# Nanobody design review: an AlpA family phage regulatory protein

The target, an AlpA family phage regulatory protein from Gammaproteobacteria: MMRAESENNLLEAIFNEMQEIKRAFHADEDRLLKTSEVAKMTGITRASIIKMVEDGSFPEPDWVSESGYKRWWKSTIYTFFNKKQALAS

The starting nanobody (VHH): QVQLVESGGGLVQAGGSLRLSCAASESISSFRLMGWFRQAPGPEREFVATISLRSGNTYYRNSVKGRFTISRDNAKNTVYLQMNNMKPEDTAVYYCAAAYLGAFRLESEYDYWGQGTQVTVSS

A model of the two together, with the target as the first chain:
Amino acid sequence: MMRAESENNLLEAIFNEMQEIKRAFHADEDRLLKTSEVAKMTGITRASIIKMVEDGSFPEPDWVSESGYKRWWKSTIYTFFNKKQALAS
Amino acid sequence: QVQLVESGGGLVQAGGSLRLSCAASESISSFRLMGWFRQAPGPEREFVATISLRSGNTYYRNSVKGRFTISRDNAKNTVYLQMNNMKPEDTAVYYCAAAYLGAFRLESEYDYWGQGTQVTVSS
Repeated sequence: MMRAESENNLLEAIFNEMQEIKRAFHADEDRLLKTSEVAKMTGITRASIIKMVEDGSFPEPDWVSESGYKRWWKSTIYTFFNKKQALAS
Repeated sequence: QVQLVESGGGLVQAGGSLRLSCAASESISSFRLMGWFRQAPGPEREFVATISLRSGNTYYRNSVKGRFTISRDNAKNTVYLQMNNMKPEDTAVYYCAAAYLGAFRLESEYDYWGQGTQVTVSS
């Protein structure tokens, strides 16, 4: 099996591994994730997620409290990254 | 299956105003995002404005903030782009787009697109 180390970057490898982890846990019910949980799930820092939401490169939260706490459905995150994967191919 | 039909494009003098409409063939509340992209002569469409149909939040390209306003009329299944104080650099084909989910600036996140309407701003 051929594998070129220079063709894989760290971020893409982490992203792919997280897609496999998400599939392994897909039997769980959908739930709302806070920003820190989304960060752990995606490997994107909390600060980057907040900036990406503001600039439109990441989905806006599915729910925002009156005090500004942000939540995403797990399925929103999963669908967003699967959609990027399909379009990239 | 979903159809988006733009209208309201045309010729306008610099400093003038136009209002674009995008009528959807189904309830716009079924979408998360509706908005506008434009393509000037050149290779790429650029983001102009979008409205989140769930939250009501509006998002604008920096160069159009304060001049353009996006709005919606759920009863008419229509999204509007009011373009004021228009400049020659606003000349483009404007495309309406809608998405069930995604990030508002990313063209690839939009599932449906209109045919486009030409907007030309003369000096």

The site spans target residues V53 to D62, a largely acidic stretch containing a loop, and a helical face from T76 to L87. The binder's R32 (CDR1) and S52, R54 and Y59 (CDR2) gather around target E60 and D62, while CDR3 lies across the loop and the helix. Numbering is sequential along each chain and follows no antibody scheme.

All structures here are computational predictions, and the outcomes are calculated from their interfaces, not measured. Each round mutates the template, meaning the best design so far.

Round 1. CDR3 takes A to S at position 103, F to W at 104 and R to A at 105. Predicted affinity falls. S103 only grazes the surface where alanine rested on target S57 and F58, and A105 loses arginine's hydrogen bond to the target D55 backbone. W104 keeps phenylalanine's contacts. The individual effects cannot be separated.

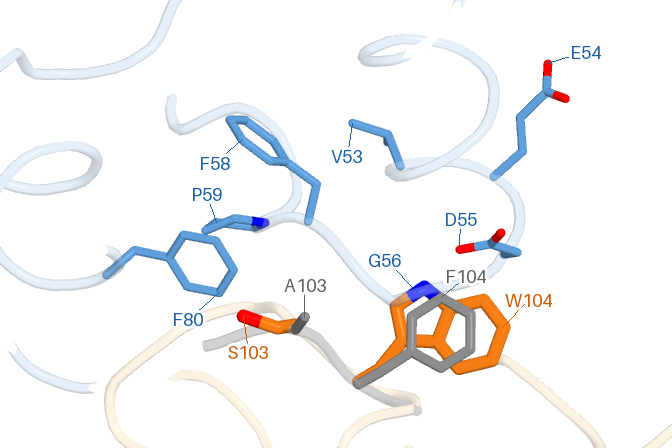
F to W at 104 and A to S at 103 near target D55, G56 and F58, with old side chains gray, new ones orange and target residues blue. These views use one predicted model apiece and draw its polar contacts as dashes; the text goes by what most predictions agree on, which may be fewer bonds.

Round 2. Y to R at position 59, in CDR2, is predicted to weaken binding. A salt bridge replaces tyrosine's hydrogen bond to target E60. Binder R32 already pairs with that glutamate, so another positive charge may add too little to make up for the lost ring.

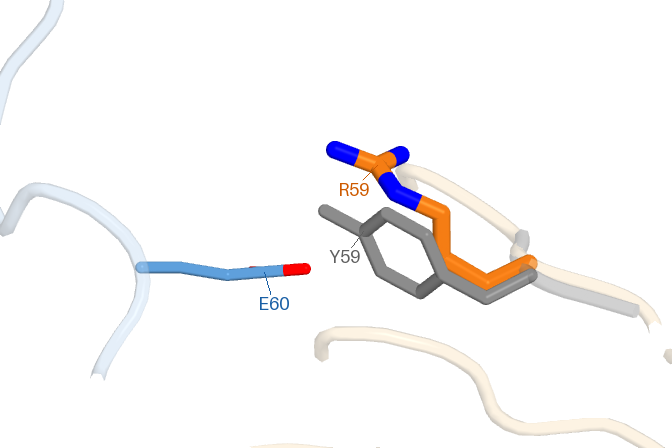
Y to R at 59, beside target E60.

Round 3. With R to E at position 54, in CDR2, the modelled interface deteriorates. The salt bridge to target D62 disappears, and glutamate hardly reaches that residue. An acid is probably a poor neighbor for this negatively charged patch.

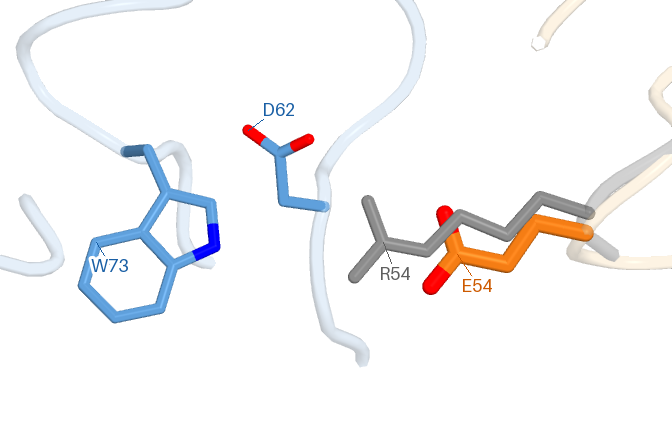
R to E at 54, with target D62 and W73.

Round 4. R to Y at position 32, in CDR1, brings a large predicted loss. Arginine forms salt bridges with target E60 and D62 and hydrogen bonds to the backbone of E60 and P61. The variant cannot be placed reliably, plausibly because a neutral ring cannot reproduce that network.

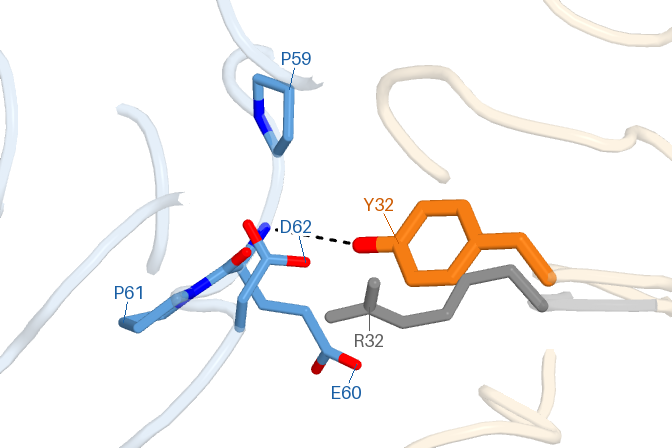
R to Y at 32, with target P59 through D62.

Round 5. S to N at position 55, in CDR2, comes with F to Y at 104 and E to M at 109, in CDR3. The modelled interface improves, and this becomes the template. N55, like serine, only brushes target E60. Y104 adds a hydrogen bond to the target E54 backbone, and M109 extends its position's packing from target F80 to K83 and K84. Binder G102 also gains a backbone hydrogen bond with target E60. This round alone cannot apportion the credit.

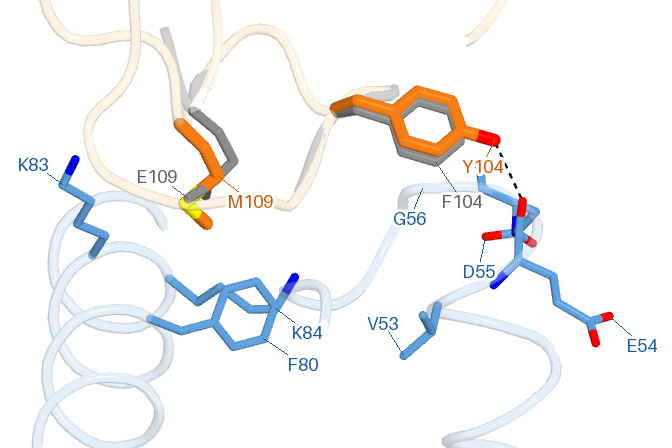
F to Y at 104 and E to M at 109, with target E54, G56, F80, K83 and K84.

Round 6. R to G at position 105, in CDR3, leaves predicted affinity about level, and the template keeps arginine. The hydrogen bond to target D55 and the packing against G56 go, but the backbone bond to G56 survives. The main chain seems to matter more here than the side chain.

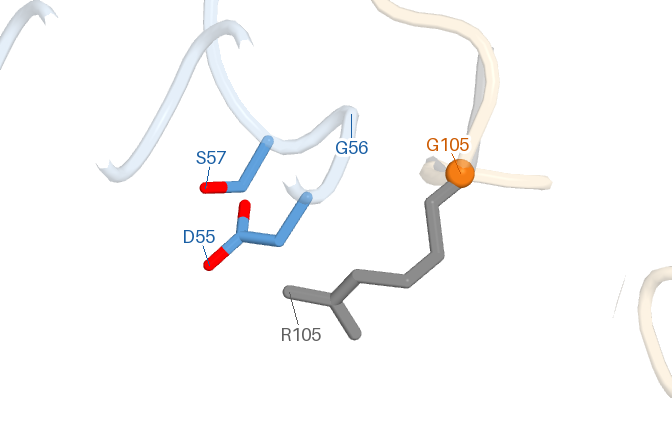
R to G at 105, beside target D55, G56 and S57.

Round 7. T to L at position 58, in CDR2, gives a predicted gain and is carried forward. Neither residue touches the target consistently. Binder Y104 picks up packing against target E54, but the contacts offer no direct explanation for leucine's benefit.

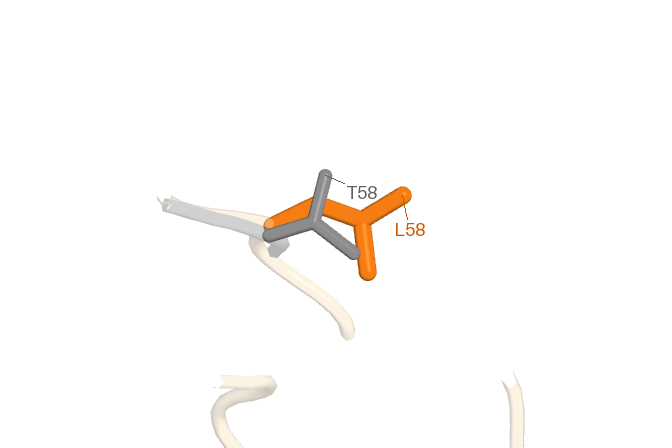
T to L at 58, with no target residue near enough to draw.

Round 8. After G to S at position 102, in CDR3, predicted affinity falls sharply. The binder shifts, the backbone hydrogen bond to target E60 is lost, and serine merely skims target I21. Even a small side chain appears hard to accommodate in the original arrangement.

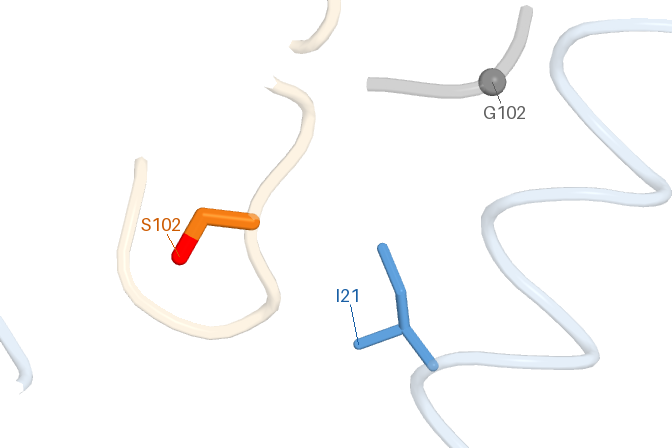
G to S at 102 near target I21, with the old binder laid onto the new pose.

Round 9. Y to E at position 104 is predicted to weaken binding greatly. The backbone bond to target G56 holds, but the hydrogen bond to E54 and the ring's packing along E54 to G56 vanish. The new carboxylate sits close to target E60, so repulsion probably compounds the lost packing.

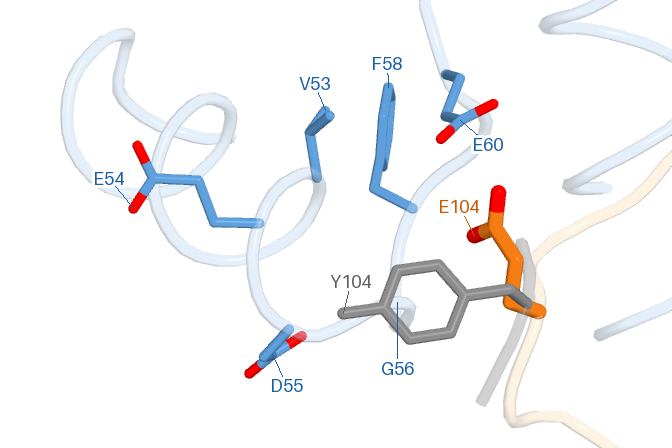
Y to E at 104, with target E54, D55, G56 and E60.

Round 10. G to R at position 102 produces a large predicted loss. Glycine's backbone pairs with target E60, whereas the variant has no dependable pose. Arginine's bulk may outweigh any attraction to the nearby acid.

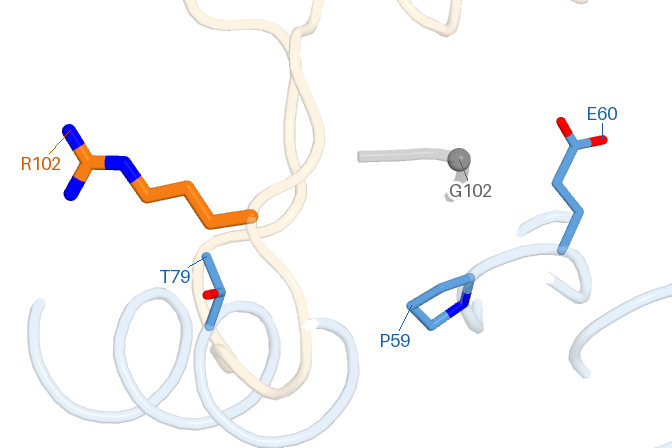
G to R at 102 near target P59, E60 and T79, with the variant laid onto the template's pose.

Round 11. The mutations are S to I at position 52, L to W at 101 and Y to H at 104. Predicted affinity falls steeply. In the template, S52 bonds to target E60, L101 rests on target T79, F80 and K83, and Y104 covers target E54 to G56. The variant's placement is too uncertain to show new contacts, and no single mutation can be blamed.

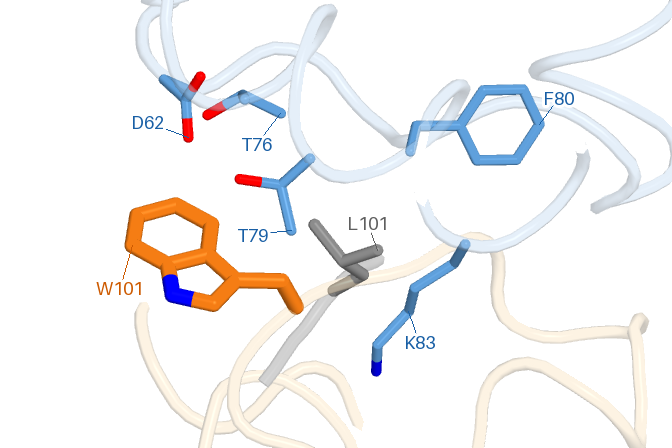
L to W at 101 near target T76, T79, F80 and K83, with the variant laid onto the template's pose.

Round 12. With S to N at position 52, the modelled interface deteriorates. Asparagine still hydrogen bonds to target E60, but binder N55 and G102 lose their bonds to it, and R32 loses its packing there. The longer side chain seems to keep its own contact at its neighbors' expense.

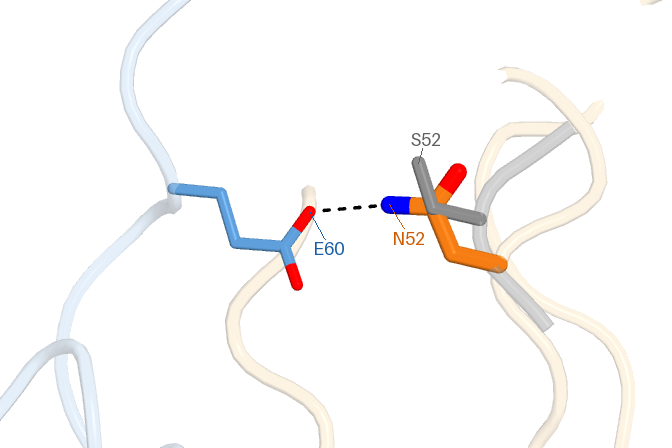
S to N at 52, beside target E60.

Round 13. G to P at position 102 is predicted to weaken binding. Proline retains the backbone bond to target E60 and lies against P59 and E60. However, binder R32, L101 and Y104 each give up some packing, which suggests that fitting the ring disturbs the surrounding interface.

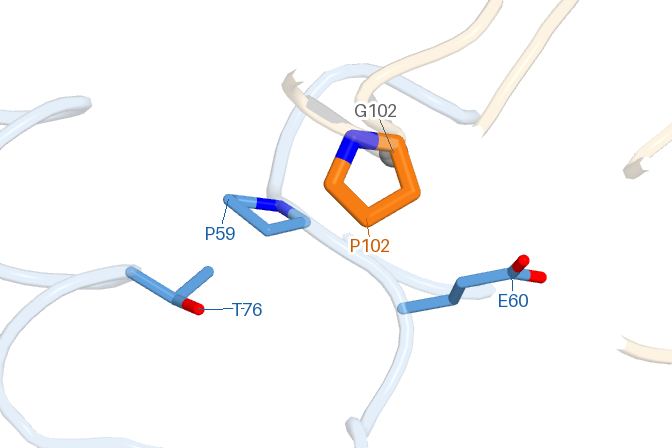
G to P at 102, with target P59, E60 and T76.

Round 14. A to V at position 103 is predicted to strengthen binding, and valine joins the template. Alanine touches target F58 and P59, while valine also reaches S57 and F80. It probably fills this partly hydrophobic surface better, enough to offset the packing lost by binder L101 on target K83 and binder L106 on target F80.

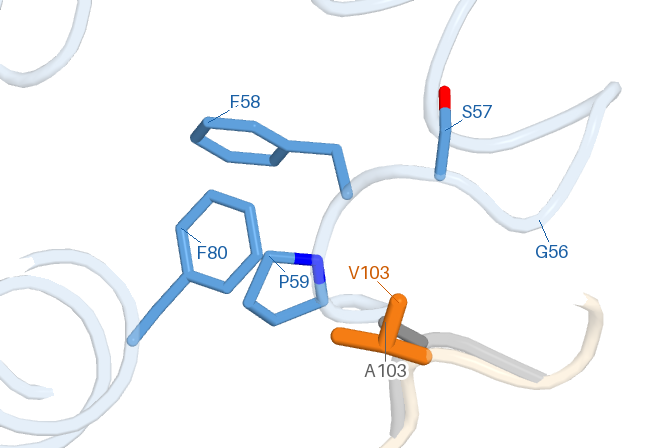
A to V at 103, with target S57, F58, P59 and F80.

Round 15. L to T at position 58, V to A at 103 and Y to F at 104 restore the starting residues there. Predicted affinity falls. A103 contacts only target F58, and F104 keeps its packing but lacks the hydroxyl that bonds to target E54. This agrees with rounds 7 and 14, though it does not isolate the hydroxyl's value.

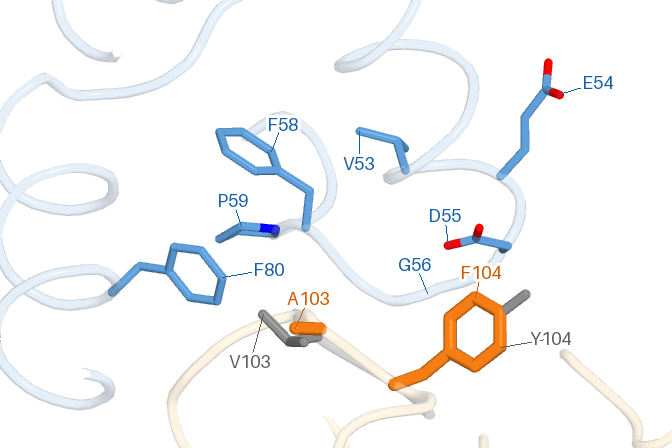
Y to F at 104 and V to A at 103, with target E54, G56, F58, P59 and F80.

Round 16. On changing G to H at position 102, the modelled interface deteriorates severely. Histidine keeps the backbone bond to target E60 and adds hydrogen bonding and packing there. Binder R32, however, loses its salt bridge to E60 and its bond to the target P61 backbone. Histidine appears to displace a more valuable partner.

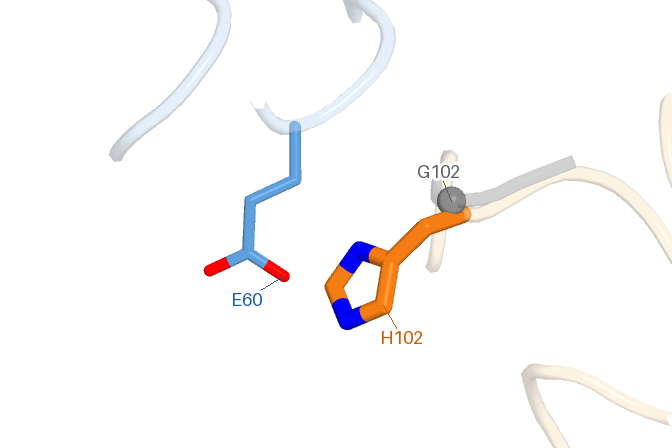
G to H at 102, beside target E60.

Round 17. S to T at position 52 results in a large predicted loss. Threonine preserves the hydrogen bond to target E60 and presses against it, and other CDR2 residues gain contacts. Yet binder R32 again loses its salt bridge to E60 and its bond to P61. An extra methyl group may be enough to upset this cluster.

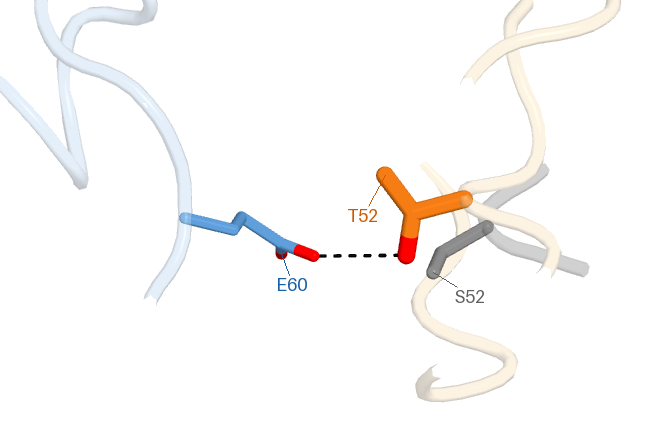
S to T at 52, beside target E60.

Round 18. With M to E at position 109, predicted affinity falls. Glutamate gains a salt bridge to target K83 and still touches F80, but no longer packs against K83 and K84. Methionine's contact with the lysines' hydrocarbon stems seems worth more than a charge pair that water can compete for.

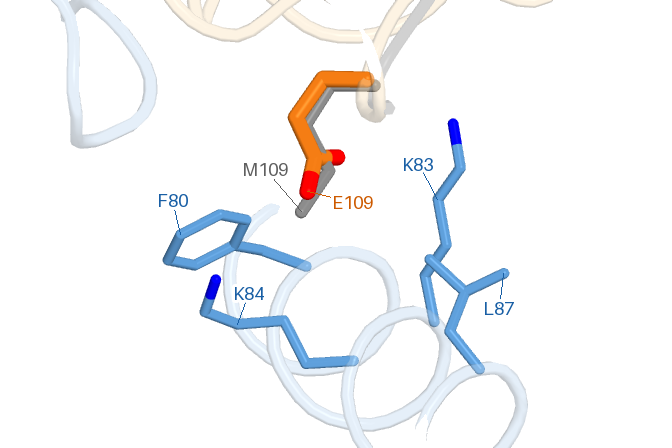
M to E at 109, with target F80, K83, K84 and L87.

Round 19. G to K at position 102 is predicted to weaken binding greatly. Where glycine supports a backbone bond to target E60, lysine yields no trustworthy placement. As with arginine, a complementary charge apparently cannot compensate for a poor fit.

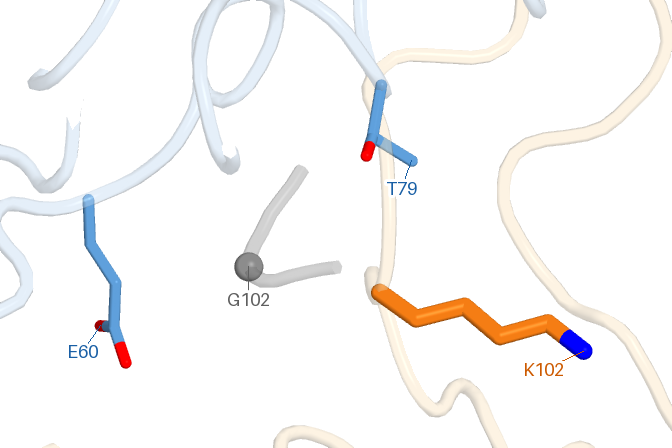
G to K at 102 near target E60 and T79, with the variant laid onto the template's pose.

The best design overall is the template from round 14: QVQLVESGGGLVQAGGSLRLSCAASESISSFRLMGWFRQAPGPEREFVATISLRNGNLYYRNSVKGRFTISRDNAKNTVYLQMNNMKPEDTAVYYCAAAYLGVYRLESMYDYWGQGTQVTVSS

It carries S to N at position 55, T to L at 58, A to V at 103, F to Y at 104 and E to M at 109. Together they give a large predicted gain over the start, with a confidently modelled interface.

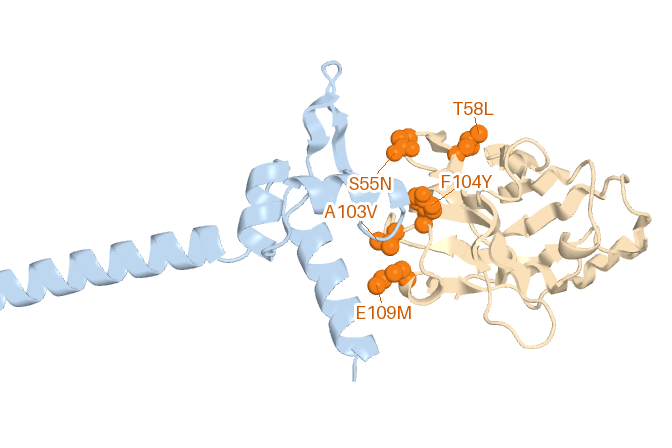
The final complex, with the target pale blue, the binder pale orange and side chains that differ from the start as orange spheres.

Around target E60 and D62, the predictions favor a closely fitted polar cluster. Binder R32 supplies the salt bridges, while S52, N55, Y59 and the G102 backbone hydrogen bond to E60. Arginine is also preferred to glutamate at binder position 54, although its salt bridge is absent from the final model.

Along the target's loop and helix, they favor packing from CDR3: valine at 103 against F58, P59 and F80, an aromatic ring such as tyrosine at 104 over E54 to G56, and methionine at 109 against F80, K83 and K84. The backbones of binder residues 104 and 105 bond to target G56, and the side chain at 105 appears dispensable. Binder L101 and D111 also engage the helix, but neither is tested alone. Leucine is favored at binder position 58 for reasons that remain unclear.

The predictions argue against replacing binder R32 or G102, enlarging S52, putting arginine at 59, or placing glutamate at 54, 104 or 109. Near target E60 especially, they favor preserving the existing network over adding a contact that disturbs it.